Nanobody substitutions against a Schizosaccharomyces Aim19 homolog

The target was the altered inheritance of mitochondria protein 19 homolog from Schizosaccharomyces.

Target sequence: MENKELRKSYFQRIYQSYIPAYAFGGALIASVPRAFKRPYGGPFVPGCLLCGGFNAIGGLAIASGDLTNGSGICTAWSIAYLMINATKSIKSFRLYPIALTTFATANAVGYGKTFMNEY

Starting nanobody, numbered sequentially along the chain: QVQLVESGGGLVQAGGSLRLSCAASGFTFSIYAMHWYRQAPGKEREWVAAISFFFGGTHYADSVKGRFTISRDNAKNTVYLQMNSLKPEDTAVYYCNVKRYDSYGYAYHYWGQGTQVTVSS

Here is the predicted structure of the unmutated complex.
């Protein structure tokens, strides 16, 4: 195995995979009941469905061999999630919104690096 | 089992056109991106074009942009490469490819047998 490939971090390699996209998208879709009741610091229902759905689409694109478009989709929609939700989630002091924001940050960074390396 | 069968290659004069076909089986064609690669004698295999399964989805290498057009027909499980304004440097074996990424981030490639395209000056 090439030293360059051995030096590639687990973090960077996992962001060539569909798993973080599906996990984040699934978490957002699973957040819909909470968003209906009381989103308190967390995403509203449209945000759950749009950001969740497009992360799932990005994950499907990666699984189907289109890493460039898939990573780009996941990056854009993770950033969109952060723009809308990061401040209110942090200020909420609630584990659930903070965890979603942390996940979105990791995906934005990880898929963002993958997208930039794909050109 | 995944099978990709290329056809349509041949000998053509510079400036001419060819249309390559790749018949696919053994997987759900309509939800996979498809790729064309080529390998000239003594050179590394190079990517030529890609077509995604969803909107917005054709991409080309700079060396072929504007001359080659990739398309797909999901009803026939077939991807096409229309090659116009052919140049002698386009001479290569052209390969159809489908790939997937696993849960660990590794890519797996499936290749056809290839079809020879020869462009005479």
């Amino acid at each position: 195995m090439e030293n360059k490939e051995l030096r590639k971090s687990y973090f960077q390699r996992i962001y060539q995979s569909y798993i973080p996209a599906y996990a984040f998208g699934g978490a957002l879709i699973a957040s819909v009941p909470r968003a209906f009741k009381r989103p308190y610091g967390g995403p509203f229902v449209p945000g759950c469905l749009l950001c969740g759905g497009f992360n799932a689409i990005g994950g499907l694109a990666i699984a189907s061999g289109d890493l460039t478009n898939g990573s780009g989709i996941c990056t854009a929609w993770s950033i969109a999630y952060l723009m809308i939700n990061a401040t209110k989630s942090i200020k909420s002091f609630r584990l659930y919104p903070i965890a979603l924001t942390t996940f979105a940050t990791a995906n934005a960074v990880g898929y963002g690096k993958t997208f930039m390396n794909e050109y | 089992q995944v099978q990709l069968v290329e056809s349509g290659g041949g000998l053509v004069q510079a400036g001419g056109s060819l249309r390559l076909s790749c018949a696919a089986s053994g997987f759900t064609f309509s939800i996979y991106a498809m790729h064309w690669y080529r390998q000239a004698p003594g050179k590394e295999r190079e990517w030529v074009a890609a077509i995604s399964f969803f909107f917005g989805g054709t991409h080309y290498a700079d060396s072929v942009k504007g001359r080659f057009t990739i398309s797909r027909d999901n009803a026939k499980n077939t991807v096409y490469l229309q090659m116009n304004s052919l140049k002698p440097e386009d001479t290569a074996v052209y390969y159809c490819n489908v790939k997937r990424y696993d849960s660990y981030g590794y890519a797996y490639h499936y290749w056809g047998q290839g079809t020879q395209v020869t462009v005479s000056s």

All structures and outcomes here were computed, and none was verified by experiment.

S103A+Y104D, in CDR3, gave a better predicted binder and became the baseline. The starting nanobody could not be placed on the target with confidence, whereas the mutant could. Its A103 packed against target I19 and formed a backbone hydrogen bond with target S17, while D104 formed one with target R13. A small nonpolar side chain suits an isoleucine neighbor, and an acid may be comfortable near arginine, but neither substitution could be credited separately.

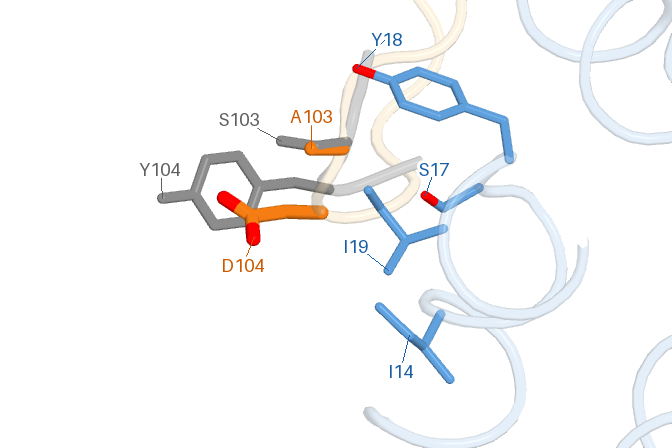
S103A+Y104D near target I14, S17, Y18 and I19, with old side chains in gray, new ones in orange and target residues in blue. These views use one predicted model apiece and draw its polar contacts as dashes; the discussion ignores those that don't recur across predictions.

H35Y, in CDR1, was expected to help and was carried forward. The histidine had only grazed target G65, but the longer tyrosine reached its backbone with a hydrogen bond. Glycine leaves the main chain exposed, which may let a large ring approach. The gain came even though binder F53 and F54 lost their packing on target L60 and A61.

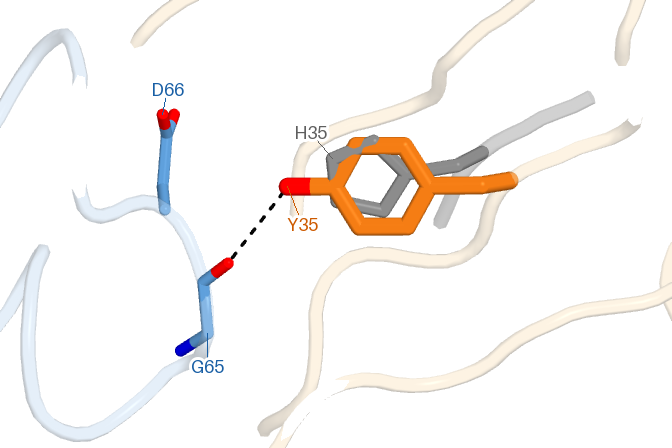
H35Y beside target G65 and D66.

F55I+A107Y was expected to hurt badly, and the baseline stood. In CDR2, F55 had packed on target I57, while A107 in CDR3 had lain lightly against target N3, K4, E5 and Q16. The mutant had no reliable placement. Tyrosine may have been too bulky for a site with so many neighbors, or isoleucine may have failed to replace the flat ring.

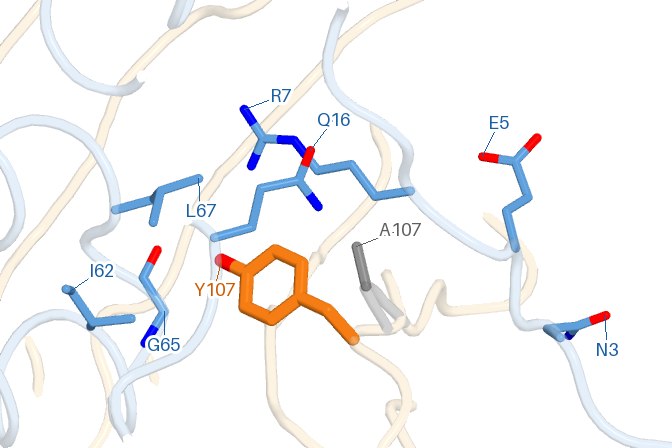
A107Y among target N3, E5, R7, Q16, I62, G65 and L67.

H109R, in CDR3, made a much poorer predicted binder and was dropped. The histidine had merely brushed target E2, yet with arginine the model could no longer settle on a binding arrangement. So faint a contact did not explain the loss, although positive charge near target K4 may have been unwelcome.

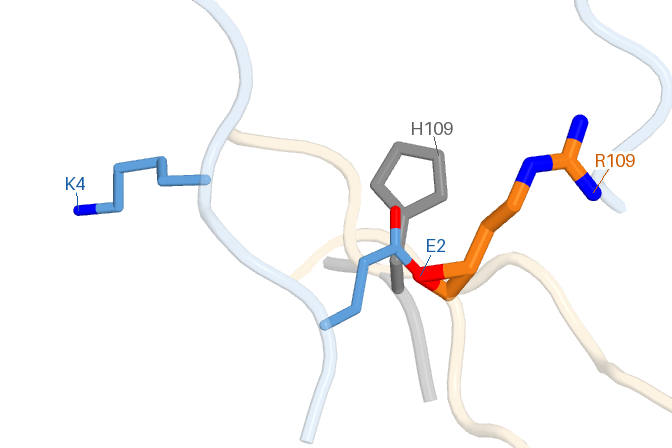
H109R near target E2 and K4.

With A33N+A103I, predicted binding fell steeply, and the pair was discarded. In CDR1, A33 had shared a main-chain hydrogen bond with target S64. Binder A103 had bonded to target S17 and packed on Y18 and I19. No dependable complex remained. Backbone bonds need close approach, so a larger side chain at either site could have held the chains apart.

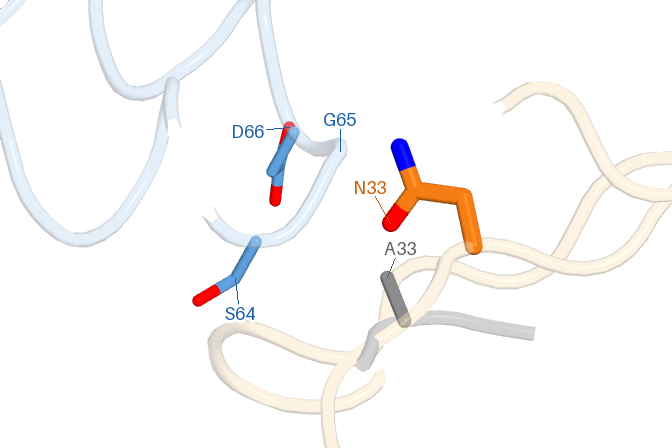
A33N beside target S64, G65 and D66.

Y35L was expected to hurt severely, so tyrosine stayed. The hydrogen bond to the target G65 backbone disappeared, and leucine made no lasting contact with the target. Being shorter and branched, it offered neither the hydroxyl nor the flat ring, and this mutant alone could not show which mattered.

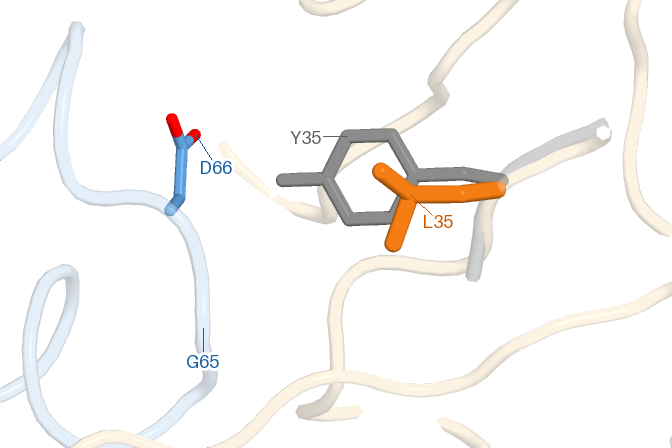
Y35L near target G65 and D66.

D102I+Y110M, both in CDR3, produced a far poorer predicted binder and was not kept. D102 had formed a backbone hydrogen bond with target S17, whereas isoleucine only skimmed target S17 and Y18. Methionine lost the light touch of Y110 on target M1. Binder D104 also lost its bond to target R13, suggesting that the loop had shifted. New contacts from binder S52, F53 and Y106 to target N69, A61 and E5, respectively, did not compensate.

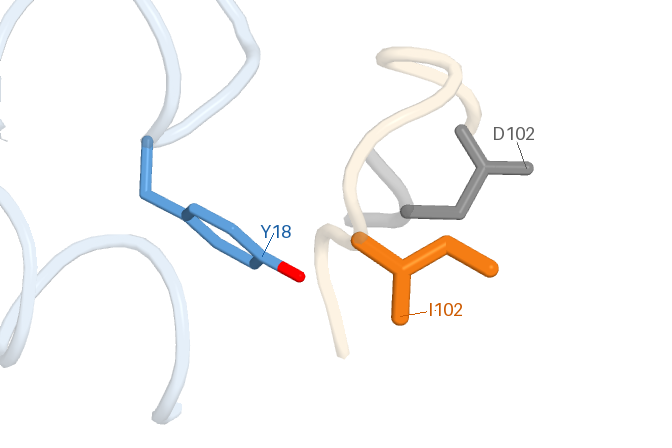
D102I next to target Y18.

Y35F was expected to make little difference, and the baseline kept Y35. Phenylalanine gave up the hydrogen bond and only grazed target G65, while binder F54 regained its packing on target A61. Set beside the poorer histidine and leucine, this suggested that a six-membered aromatic ring mattered more than the hydroxyl, though the recovered packing may have offset the lost bond.

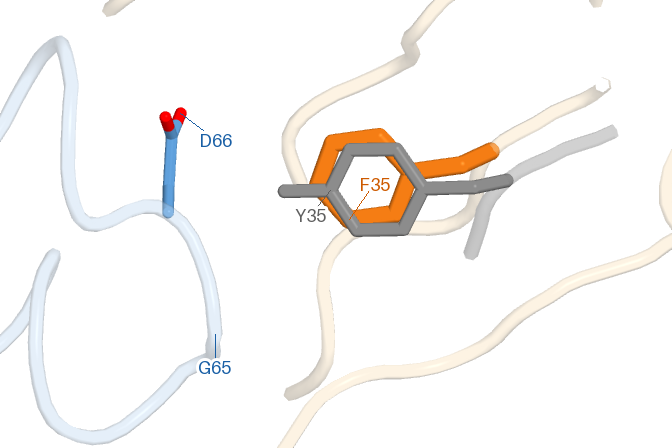
Y35F beside target G65 and D66.

D104P left a much poorer predicted binder and was set aside. The aspartate had formed a backbone hydrogen bond with target R13, and with proline the nanobody had no convincing position on the target. Proline lacks an amide hydrogen, restricts the backbone and carries no charge, any of which could have disrupted this stretch of CDR3.

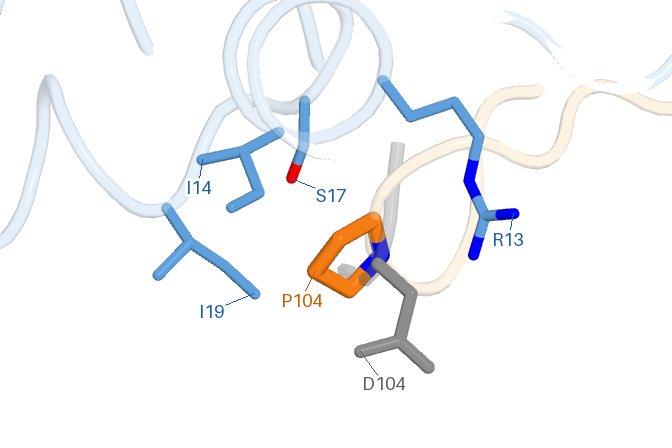
D104P near target R13, I14, S17 and I19.

Y106R, in CDR3, left predicted binding about the same and was not adopted. Tyrosine had packed on target R13, and arginine instead put a like charge close to it. The contacts did not explain this tolerance, though a long, flexible side chain may be able to ease the repulsion.

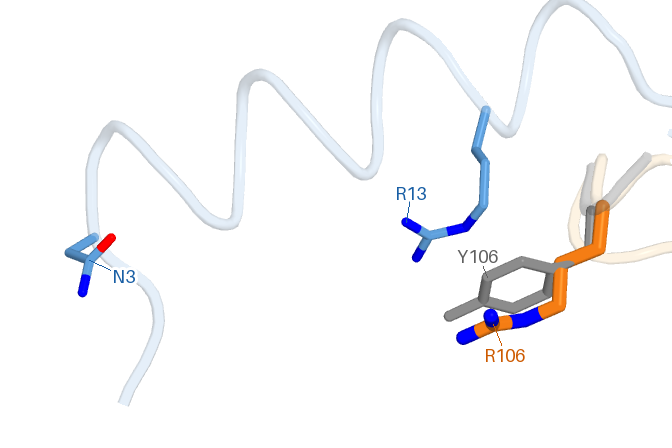
Y106R near target N3 and R13.

G105A+Y106L was expected to hurt greatly, and the baseline was unchanged. Binder G105 had made a backbone hydrogen bond with target Q16, and Y106 had rested on target R13, but the mutant could not be docked with confidence. Since position 106 had accepted arginine, suspicion fell on the loss of glycine, which permits tight turns and close approach. Leucine was not tested alone, however, and could also have been responsible.

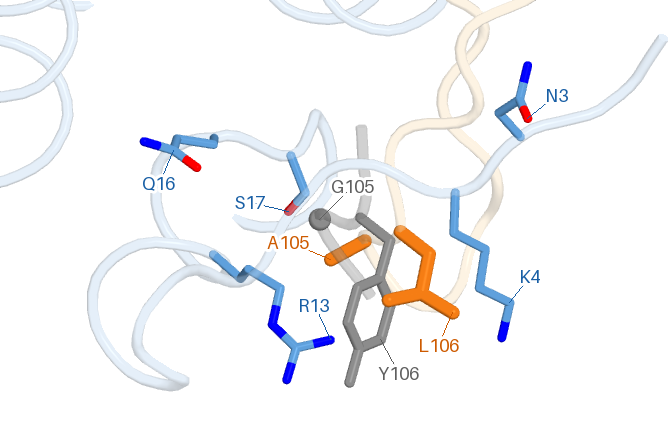
G105A+Y106L among target N3, K4, R13, Q16 and S17.

Y110M on its own was a poorer predicted binder and was rejected. The slight contact with target M1 vanished, which seemed too little to explain the result, so the ring may also have supported the loop. The drop was smaller than for D102I+Y110M, implying that D102I had added harm of its own.

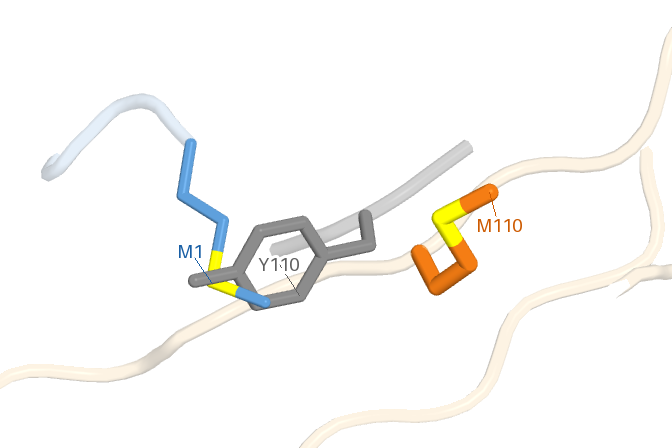
Y110M near target M1.

H59R, in CDR2, was expected to help, and this mutant became the baseline. Histidine had made only glancing contact with target N69. Arginine formed a salt bridge with target D66 and packed on T68. Its length and positive charge probably let it reach an acidic group that histidine had left unused.

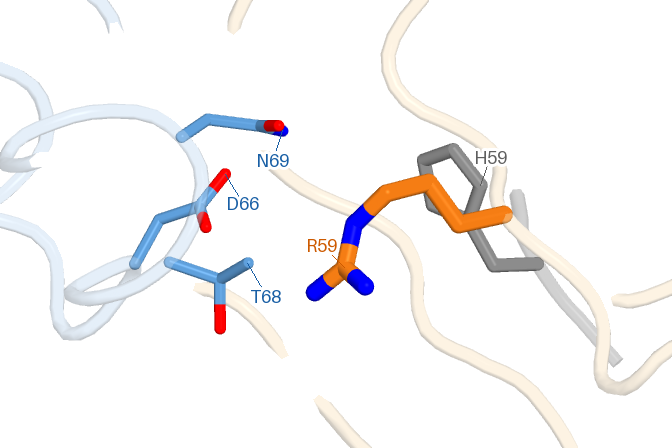
H59R with target D66, T68 and N69.

The CDR2 pair S52N+R59L was expected to hurt and was not retained. Asparagine turned the light contact of S52 with target D66 into a hydrogen bond, and binder F53 regained packing on target L60. Leucine, however, lost both the salt bridge to target D66 and the packing on T68. The lost charge pair probably outweighed the gains, though S52N was not tested separately.

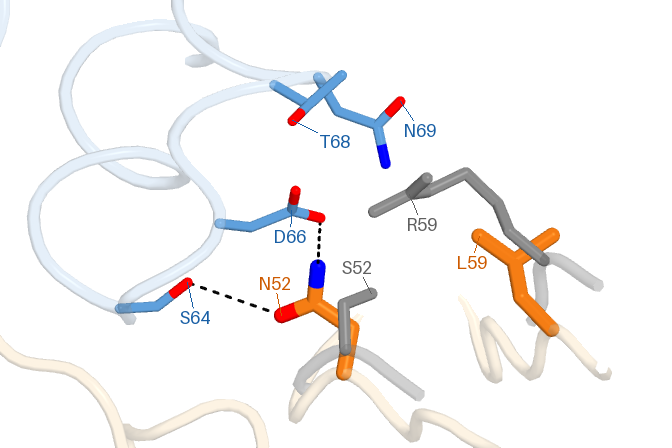
S52N+R59L near target S64, D66, T68 and N69.

A better predicted binder came from H109D, which joined the baseline. Neither the histidine, by this stage, nor the aspartate touched the target consistently, so contacts did not account for the gain. Together with the arginine result, it hinted that this position disfavored side chains able to carry positive charge.

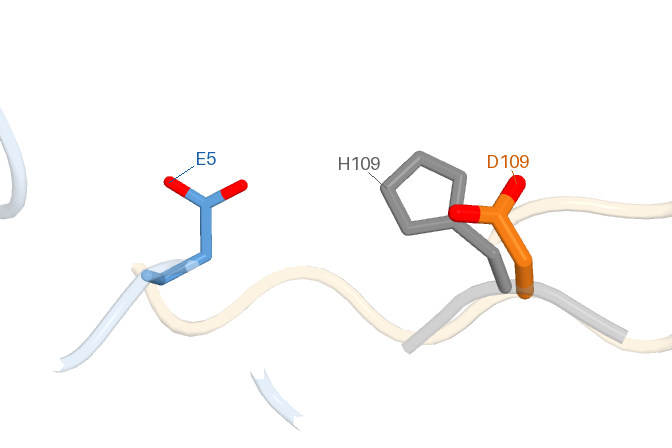
H109D near target E5.

D109Y was expected neither to help nor to hurt, and aspartate stayed. Tyrosine added a main-chain hydrogen bond with target N3 where aspartate had had no stable contact, but this brought no net benefit. A neutral ring doing about as well as an acid suggested that negative charge was not required here.

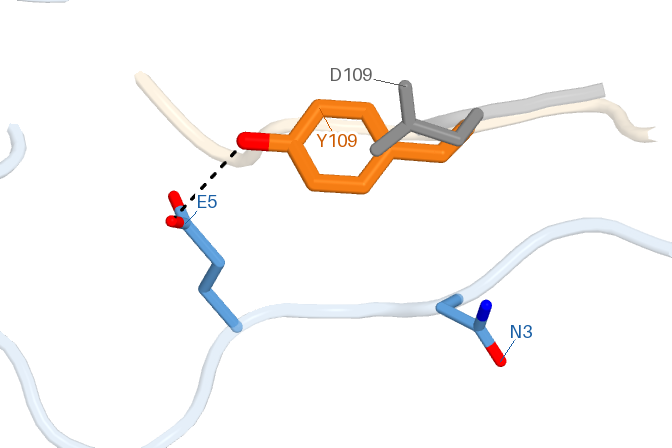
D109Y near target N3 and E5.

The best design carried H35Y+H59R+S103A+Y104D+H109D. It was a far better predicted binder than the start, and its interface was modelled with confidence.

Final sequence: QVQLVESGGGLVQAGGSLRLSCAASGFTFSIYAMYWYRQAPGKEREWVAAISFFFGGTRYADSVKGRFTISRDNAKNTVYLQMNSLKPEDTAVYYCNVKRYDADGYAYDYWGQGTQVTVSS

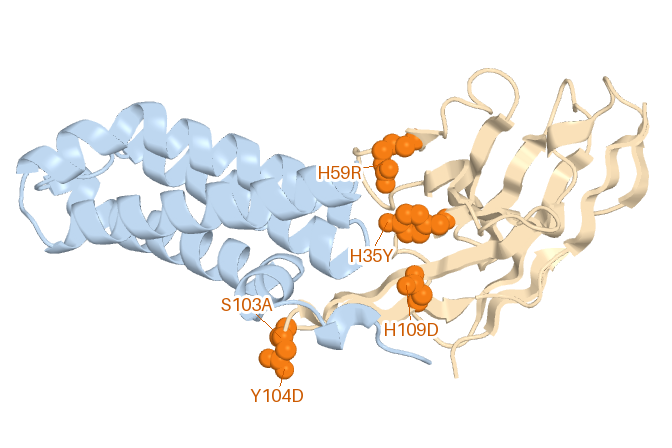
The final complex, with the target in pale blue, the nanobody in pale orange and side chains that differ from the start as orange spheres.

The predictions favored a binder that gripped two parts of this target. Along target R13 to I19, binder D102, A103, D104 and G105 supplied backbone hydrogen bonds, with A103 also packing on target Y18 and I19. Binder Y101 packed on target Q16, I62, G65 and L67, bridging the two parts, while Y106 and Y108 rested on the target's N-terminal region. Along target I57 to T68, binder Y32, F53, F54 and F55 provided aromatic packing, A33 bonded to the target S64 backbone, and S52 and R59 engaged target D66.

The preferred side chains were tyrosine or phenylalanine at binder position 35, arginine at 59, aspartate or tyrosine at 109 and tyrosine at 110, with tyrosine or arginine accepted at 106. The predictions argued against leucine at 35, proline at 104, arginine at 109 and methionine at 110. Less certainly, because the evidence came from paired substitutions, they favored keeping F55 and D102 and avoiding added bulk at 33, 103, 105 and 107.